The surface this minibinder covered, on a porin family protein from Alloalcanivorax, was a stretch of beta strands rich in hydrophobic residues and glycines, bordered by a short helix and an acidic loop. The 83-residue binder lay across it using its first two helices and the loop after them.

Target sequence: MKKSLLLATTAALAFSPLAVQADTGFLVGASVARDQSNADDFFEDAVNNVADADSADAEMGGDVYVGLAANEIFTFRFGYRKFGDAEADVLGGIGKFEVETDGFYVAADAMFPLTPSFYVGGTLGIQDADITFRVRGPGGSDSMDDDARDFFYGLRAAWLLSEQAGVTASYSRYAFEADDVSEDLEYDSLAVGLEYRF

Starting binder: SDERRKRKLRLMLNFIRQLIDYIEDPDEVADELVRLVRAFRRFFRFDDPGDIPNIDELERALENRQFDEARRLLREYLDEADQ

Folding the sequences together gives this model.
Amino acid sequence: MKKSLLLATTAALAFSPLAVQADTGFLVGASVARDQSNADDFFEDAVNNVADADSADAEMGGDVYVGLAANEIFTFRFGYRKFGDAEADVLGGIGKFEVETDGFYVAADAMFPLTPSFYVGGTLGIQDADITFRVRGPGGSDSMDDDARDFFYGLRAAWLLSEQAGVTASYSRYAFEADDVSEDLEYDSLAVGLEYRF
Amino acid sequence: SDERRKRKLRLMLNFIRQLIDYIEDPDEVADELVRLVRAFRRFFRFDDPGDIPNIDELERALENRQFDEARRLLREYLDEADQ
Repeated sequence: MKKSLLLATTAALAFSPLAVQADTGFLVGASVARDQSNADDFFEDAVNNVADADSADAEMGGDVYVGLAANEIFTFRFGYRKFGDAEADVLGGIGKFEVETDGFYVAADAMFPLTPSFYVGGTLGIQDADITFRVRGPGGSDSMDDDARDFFYGLRAAWLLSEQAGVTASYSRYAFEADDVSEDLEYDSLAVGLEYRF
Repeated sequence: SDERRKRKLRLMLNFIRQLIDYIEDPDEVADELVRLVRAFRRFFRFDDPGDIPNIDELERALENRQFDEARRLLREYLDEADQ
């Protein structure tokens, strides 16, 4: 056998570390997100218009997850997400209505390399949502719980900083049909995170 | 479920009662209170089958600035919900 062919084969394998790392393996990750909910918009007509300018600053969420990269393209994730609170101030802040949402999810990513270190693609998943509706008035607060389970989908990008570490960005849409709510509870989520592959 | 619907109704009614009781001059915010009741009715589907007939009366009382009547209706509804 020619030694030059063997050396070229060995170099090619050594020169493709991202493809080998991305084919299979376990991963963990976490992200922070800015979430926006239609619950805020739903009650805007009932609140004084003066207070809404900075509501985006209070609506941060995040998630943590484990996953399995099945090959270079497909990854499956299991995680826990806490959505940013949806809030509406009522009568100039005398009262407040809040919607809090969190729960476990499963997701599948399909990611395609634009370069050896930059991947883009999409996500489809199922979010289990525990939903808490809360009011806070001058005489005290009250709450009640609900739940939903529904599909979510989005776009995802990943920047590989090394063979193990990467930065993720995603934009996702969630819609939940909560019991006895006339419109779906919706979230748009823009998230940035870190991911580590073993 | 009927129990979750009753809980949501109680959540709204108690909140509205607290707001009305706190405000010294509710006439200044009557239109906002009407819009809040309407938002809750739509959000929680209180207009669906089995509607509670007195929510229409509460909304009209607020529209007409009849706050003593609105407080009376709220007490009555909350007493019924506690049963």

Every structure and change in binding described here was computed, not measured. Each round made mutations in the best design so far and was compared with it.

## Round 1: L19I+L36H+F43Y

Binder L19 touched target L91 and I94, binder L36 met target F43, A46 and V90, and binder F43 sat among the target's phenylalanines. With L19I+L36H+F43Y, predicted binding was far worse than at the start.

No reliable pose emerged. Polar groups may have been unwelcome on this oily surface, but no single mutation could be blamed.

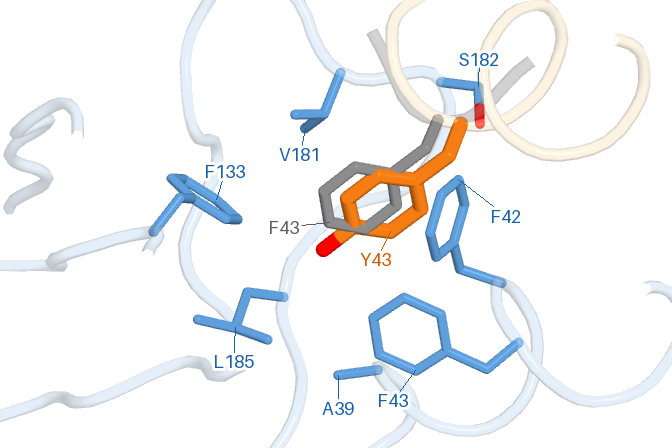
Binder F43Y, with the old side chain gray, the new one orange, and target residues including F42, F43, F133 and S182 blue. Only one of the repeated predictions is pictured each time, with dashes for its possible hydrogen bonds; the description keeps to bonds found in a majority of the models.

## Round 2: A39S

Binder A39, on the second helix, rested against target F43. The predicted consequence of A39S was roughly preserved binding, and the mutation was not kept.

The serine hydrogen-bonded to the backbone of target F42, while binder R4 and K8 lost their links to target D179. Gain and loss may have cancelled.

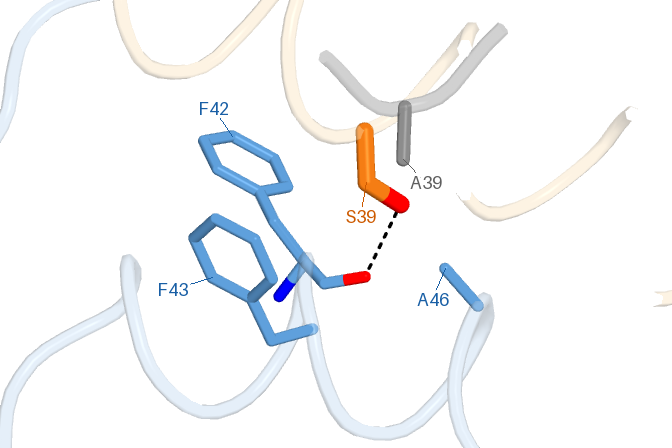
Binder A39S beside target F42, F43 and A46.

## Round 3: N14G

Binder N14, on the first helix, had no lasting contact with the target. For the N14G variant, computed affinity improved, making it the best design so far.

The glycine made no steady contact either, although binder L11 now reached target F133. A small shift of the helix was possible, but the contacts offered no direct explanation.

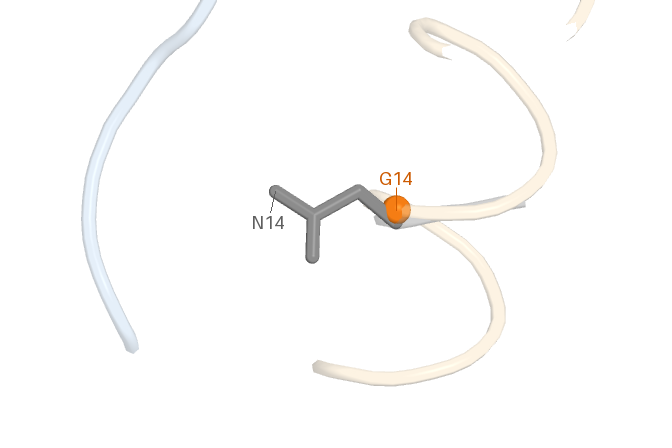
Binder N14G, with no target residue near enough to draw.

## Round 4: F44L

Binder F44, in the loop after the second helix, lay against target F97 and F133. In the model, F44L rendered the binder less sticky toward the target.

The leucine only grazed target D180, and binder L11 lost target F133. Leucine is hydrophobic, but it apparently lacked the reach or flat face needed to meet those rings.

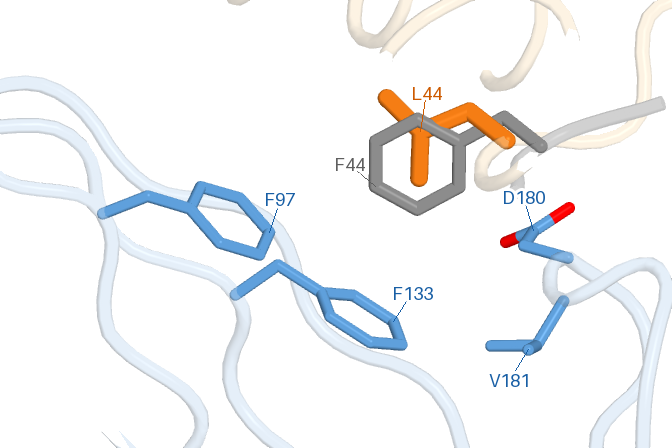
Binder F44L with target F97, F133, D180 and V181.

## Round 5: S1K+Q18T+I23F

Binder Q18 lay along the target's glycine-rich turn, hydrogen-bonding to its backbone at G139 and G140. Binder S1 brushed the acidic loop, and binder I23 skimmed target L91 and I94. The S1K+Q18T+I23F variant was a weaker predicted binder than the best design so far.

The lysine stayed peripheral and the phenylalanine settled on target L91. The threonine hardly reached target P138, so the missing hydrogen bonds were a plausible cost.

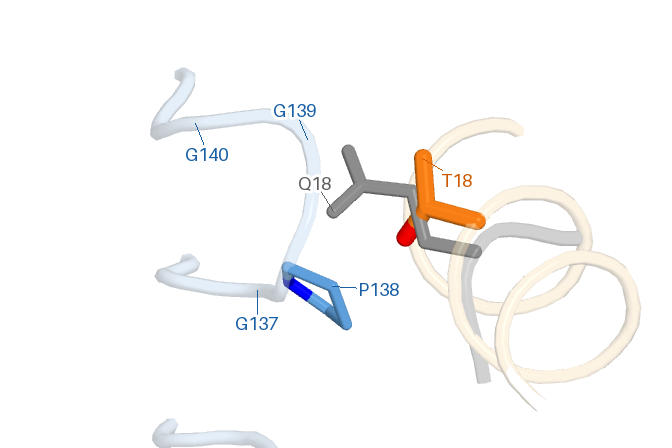
Binder Q18T beside target G137, P138, G139 and G140.

## Round 6: M12V

Binder M12, on the first helix, made no persistent target contact. The M12V form was expected to grip about as tightly, and it was not carried forward.

The valine also stayed clear of the target, which probably explained the tolerance.

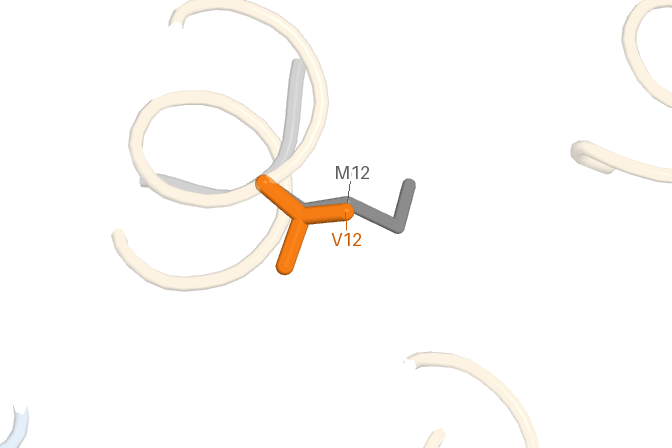
Binder M12V, with no target residue close enough to show.

## Round 7: Q18E

Binder Q18 touched target G137 through G139 and bonded to the backbone of that turn. Against the best design so far, Q18E came out about equivalent in predicted binding, and glutamine stayed.

Glutamate kept the same contacts. It has a similar length and can also accept backbone hydrogen bonds, which likely mattered more than its charge.

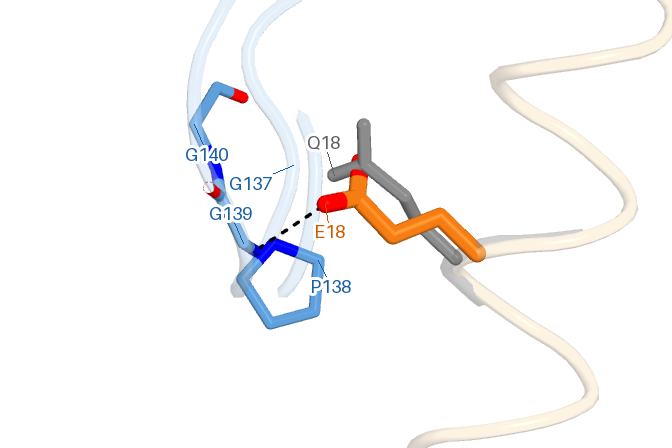
Binder Q18E at the target turn from G137 to G140.

## Round 8: R5L+L11E+F43A

Binder R5 grazed target D180, binder L11 covered target F133, V135, D142 and S143, and binder F43 nestled against target F42, F43, F97 and F133. The computed consequence of R5L+L11E+F43A was greatly weakened binding.

The variant could not be placed with confidence. Putting a charge against hydrophobic strands and removing a central ring could each have done harm.

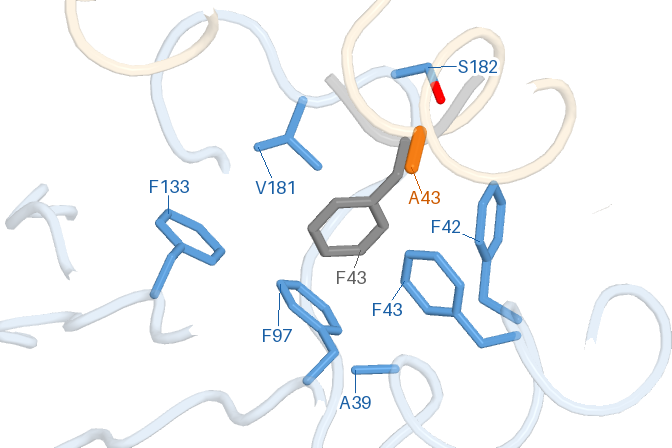
Binder F43A, laid onto the earlier design's pose, among target F42, F43, F97 and F133.

## Round 9: K8Y+F15Y+F43I

Binder K8 formed a salt bridge with target D146, binder F15 lay over target V90, G95 and V135 through G137, and binder F43 occupied the aromatic cluster. For K8Y+F15Y+F43I, modelled affinity declined.

Binder Y8 hydrogen-bonded to target D146, and binder Y15 to the backbone of target K96 and R136. The isoleucine touched only target F42 and A46. The new bonds perhaps could not repay the lost aromatic packing and salt bridge.

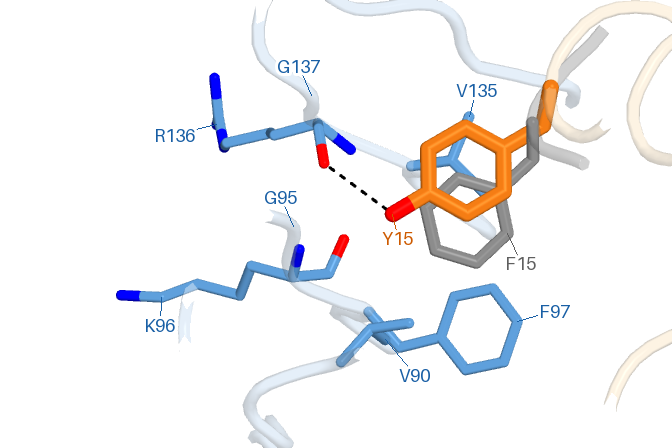
Binder F15Y with target V90, K96, F97, V135 and R136.

## Round 10: Y22D+E32D+A39L

Binder Y22 leaned on target I94 and P138, binder E32 on target L91, and binder A39 on target F43. Y22D+E32D+A39L made the binder far less sticky in the prediction.

Binder D22 kept only target P138, and binder D32 moved to target V50. The leucine added target F42 and A46, yet binder F15 lost part of its strand contact. Both the missing tyrosine ring and crowding by leucine were possible causes.

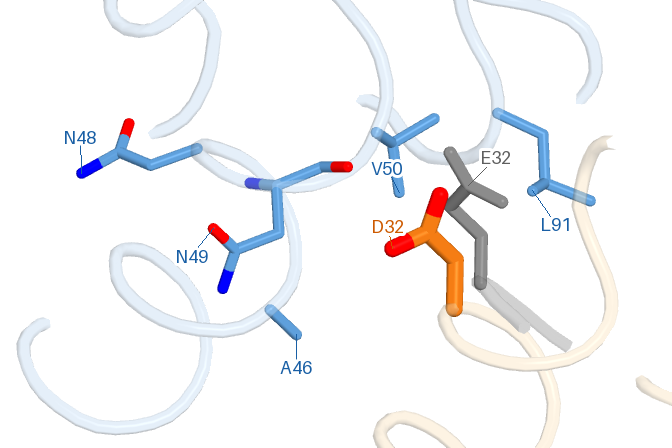
Binder E32D near target N48, V50 and L91.

## Round 11: Q18E+Y22V+A39V

Binder Q18 and Y22 held the target's turn and nearby I94, while binder A39 faced the target helix. The Q18E+Y22V+A39V variant was predicted to be a much weaker binder.

Binder V22 missed target I94, binder V39 spread onto target F42 and A46, and the glutamate lacked the hydrogen bonds to the turn. Since Q18E alone had been tolerated, suspicion fell on the valines or on the combination.

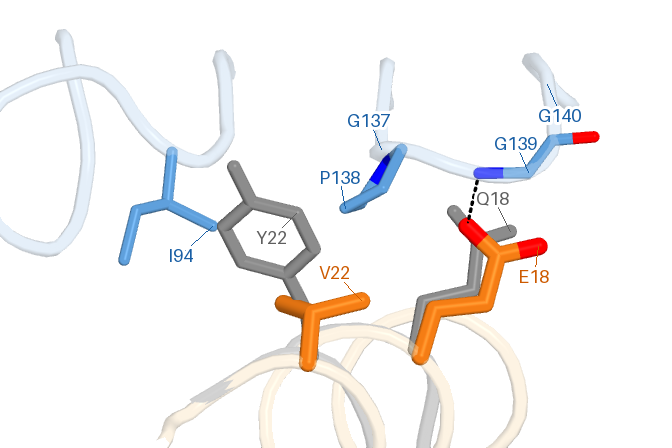
Binder Q18E+Y22V with target I94 and G137 through G140.

## Round 12: F44T

Binder F44 again started against target F97 and F133. The F44T form was expected to grip far less tightly.

Threonine made no steady contact, and binder L36 and A39 both came off target F43. Together with the milder loss for leucine, this suggested that a large hydrophobic ring here helped seat the neighboring helix.

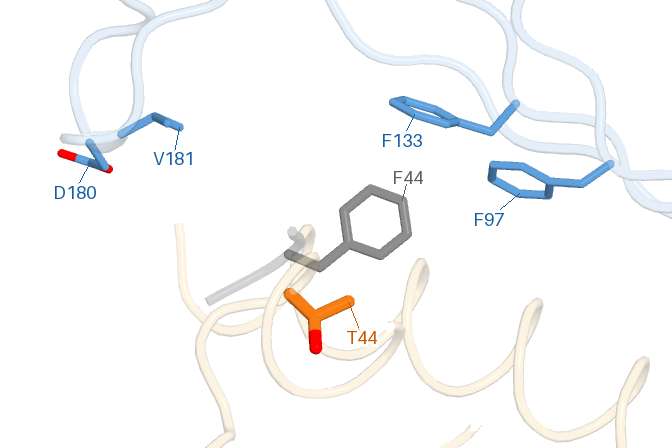
Binder F44T with target F97, F133, D180 and V181.

## Round 13: Q18K+Y22L+R35Y

Binder Q18 bonded to the turn, binder Y22 met target I94 and P138, and binder R35 touched target A46. Q18K+Y22L+R35Y fared far worse in computed binding than the best design so far.

There was no trustworthy pose to interpret. Every combination replacing binder Y22 had done badly, hinting that its ring mattered, though it was never changed alone.

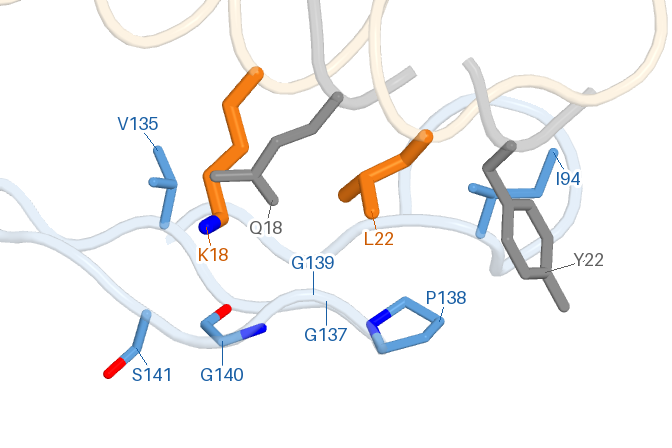
Binder Q18K+Y22L near target I94, V135 and G137 through S141.

## Round 14: L11F+R35A+N54D

Binder L11 sat on target F133, V135, D142 and S143, binder R35 touched target A46, and binder N54 had no steady partner. The predicted consequence of L11F+R35A+N54D was strengthened binding, and all three joined N14G in the best design so far.

The phenylalanine kept leucine's contacts and added target F97, R134 and M144. The alanine fitted against target D45 and A46, while the aspartate stayed off the interface. Fuller coverage of the strands was a likely contributor, although no mutation was isolated.

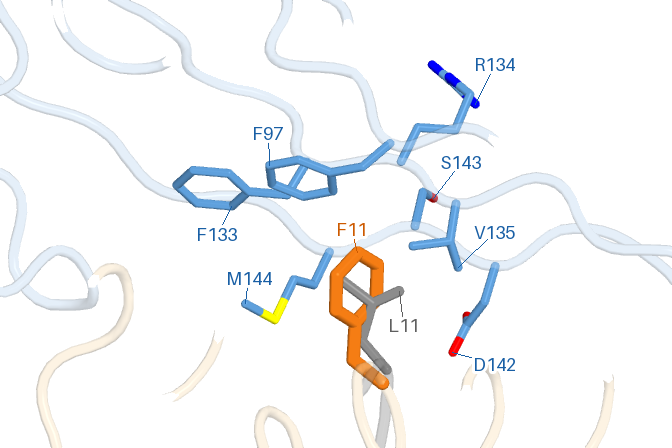
Binder L11F over target F97, F133, V135 and M144.

## Round 15: R4H+F11L+A39S

Binder R4 formed salt bridges with target D146 and D180, binder F11 spanned the strands, and binder A39 touched target F43. For R4H+F11L+A39S, predicted affinity fell.

The histidine only brushed the acidic residues, and the leucine gave up target F97, R134 and M144. The serine again bonded to the backbone of target F42. As A39S had been neutral earlier, the other two mutations seemed likelier causes.

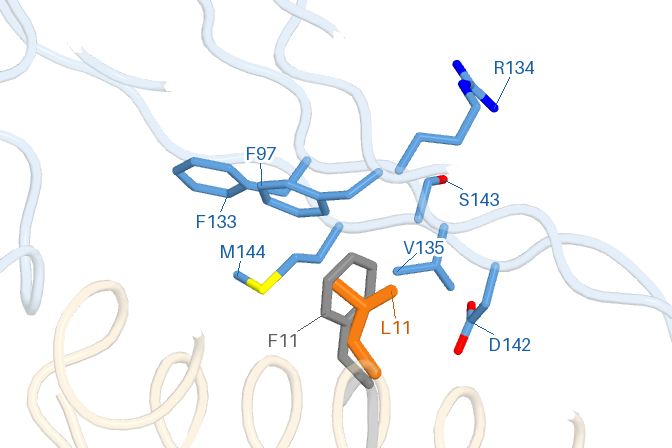
Binder F11L over target F97, F133, V135 and M144.

## Round 16: R4H+E76Q+Y77Q

Binder R4 paired with target D146 and D180, whereas E76 and Y77, on the binder's fourth helix, had no regular target contact. R4H+E76Q+Y77Q left the modelled binder less sticky.

The histidine hydrogen-bonded to target D180 without forming salt bridges, and neither glutamine engaged the target. Losing arginine's charge fitted both R4H results, though effects on the binder's own fold could not be excluded.

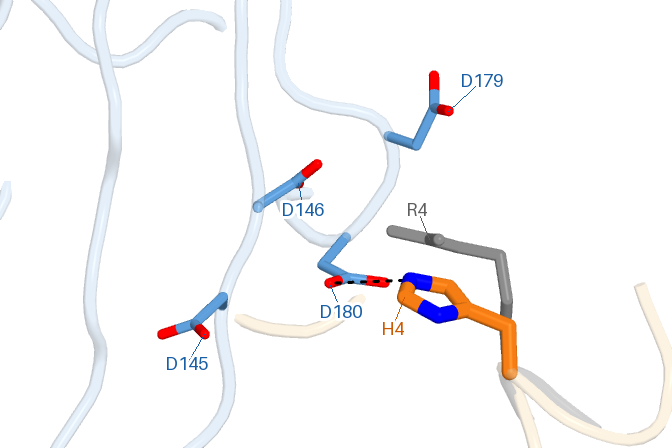
Binder R4H beside target D145, D146, D179 and D180.

## Round 17: F40M

Binder F40, on the second helix, pressed against target F43 and F97. The F40M variant was a weaker predicted binder than the best design so far.

Methionine touched the same residues, so the local contacts did not explain the drop. A flexible chain may have fitted less snugly than a ring, and some distant contacts slipped, including binder V29 with target L91.

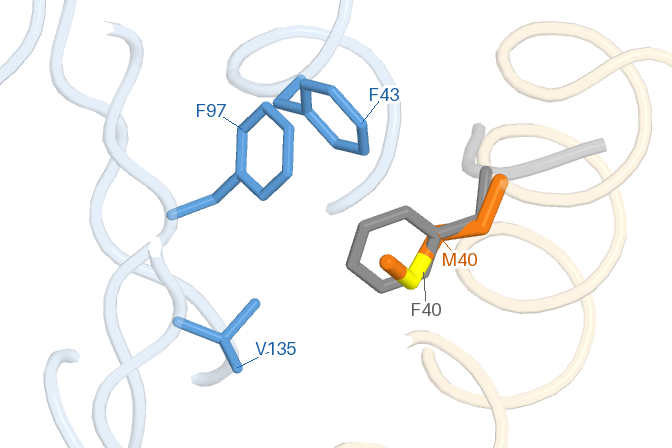
Binder F40M with target F43, F97 and V135.

## Round 18: Q18W+R42V+R45W

Binder Q18 bonded to the turn, binder R42 to target F42 and S182, and binder R45 to the target backbone from D179 to V181. The Q18W+R42V+R45W form was computed to grip less tightly.

Binder W18 lay on target G139 through S141 without hydrogen bonds, the valine lost the bond to target F42, and binder W45 scarcely reached target S182. Bulk seemed a poor substitute for these polar links.

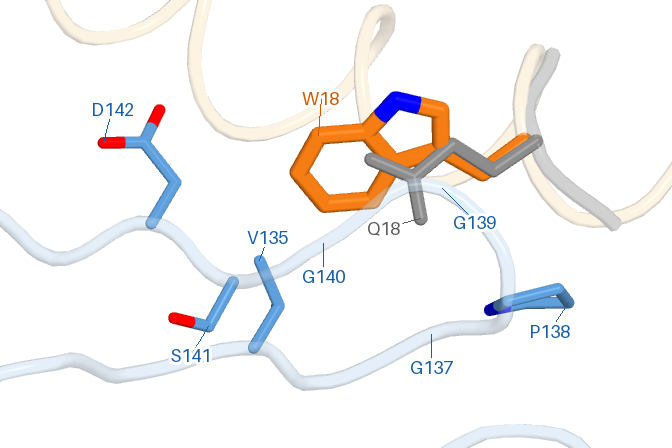
Binder Q18W near target V135 and G137 through D142.

## What this target wants

The best design overall came from round 14 and carried L11F+N14G+R35A+N54D. Its predicted binding was far better than the starting design's, with a confidently modelled interface.

Final binder: SDERRKRKLRFMLGFIRQLIDYIEDPDEVADELVALVRAFRRFFRFDDPGDIPDIDELERALENRQFDEARRLLREYLDEADQ

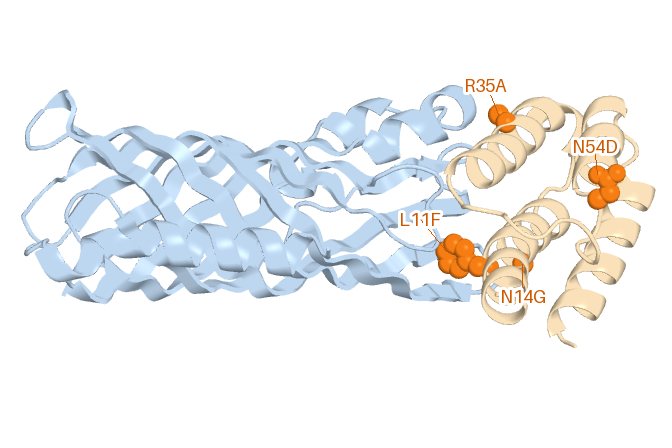
The whole final complex, with the target pale blue, the binder pale orange, and side chains that differ from the start as orange spheres.

The predictions favored an aromatic core: phenylalanines at binder positions 11, 40, 43 and 44, facing the cluster of target F42, F43, F97 and F133. Single mutations supported this at binder positions 40 and 44, while the evidence for 11 and 43 came from combinations. Binder F15, L19, Y22 and L36 extended the hydrophobic cover toward target V90, L91 and I94.

Around that core, they favored binder R4 and K8 near the target's aspartates, glutamine or glutamate at binder position 18 to bond with the turn, and binder R45 along the acidic loop. Small residues suited binder positions 35 and 39 against the target helix, and glycine at binder position 14 helped for reasons that remained unclear.

The changes to avoid, by these predictions, were trading core rings for smaller, flexible or polar side chains and, less certainly, shrinking binder Y22, enlarging binder A39, or giving up the salt bridges and backbone hydrogen bonds at the rim.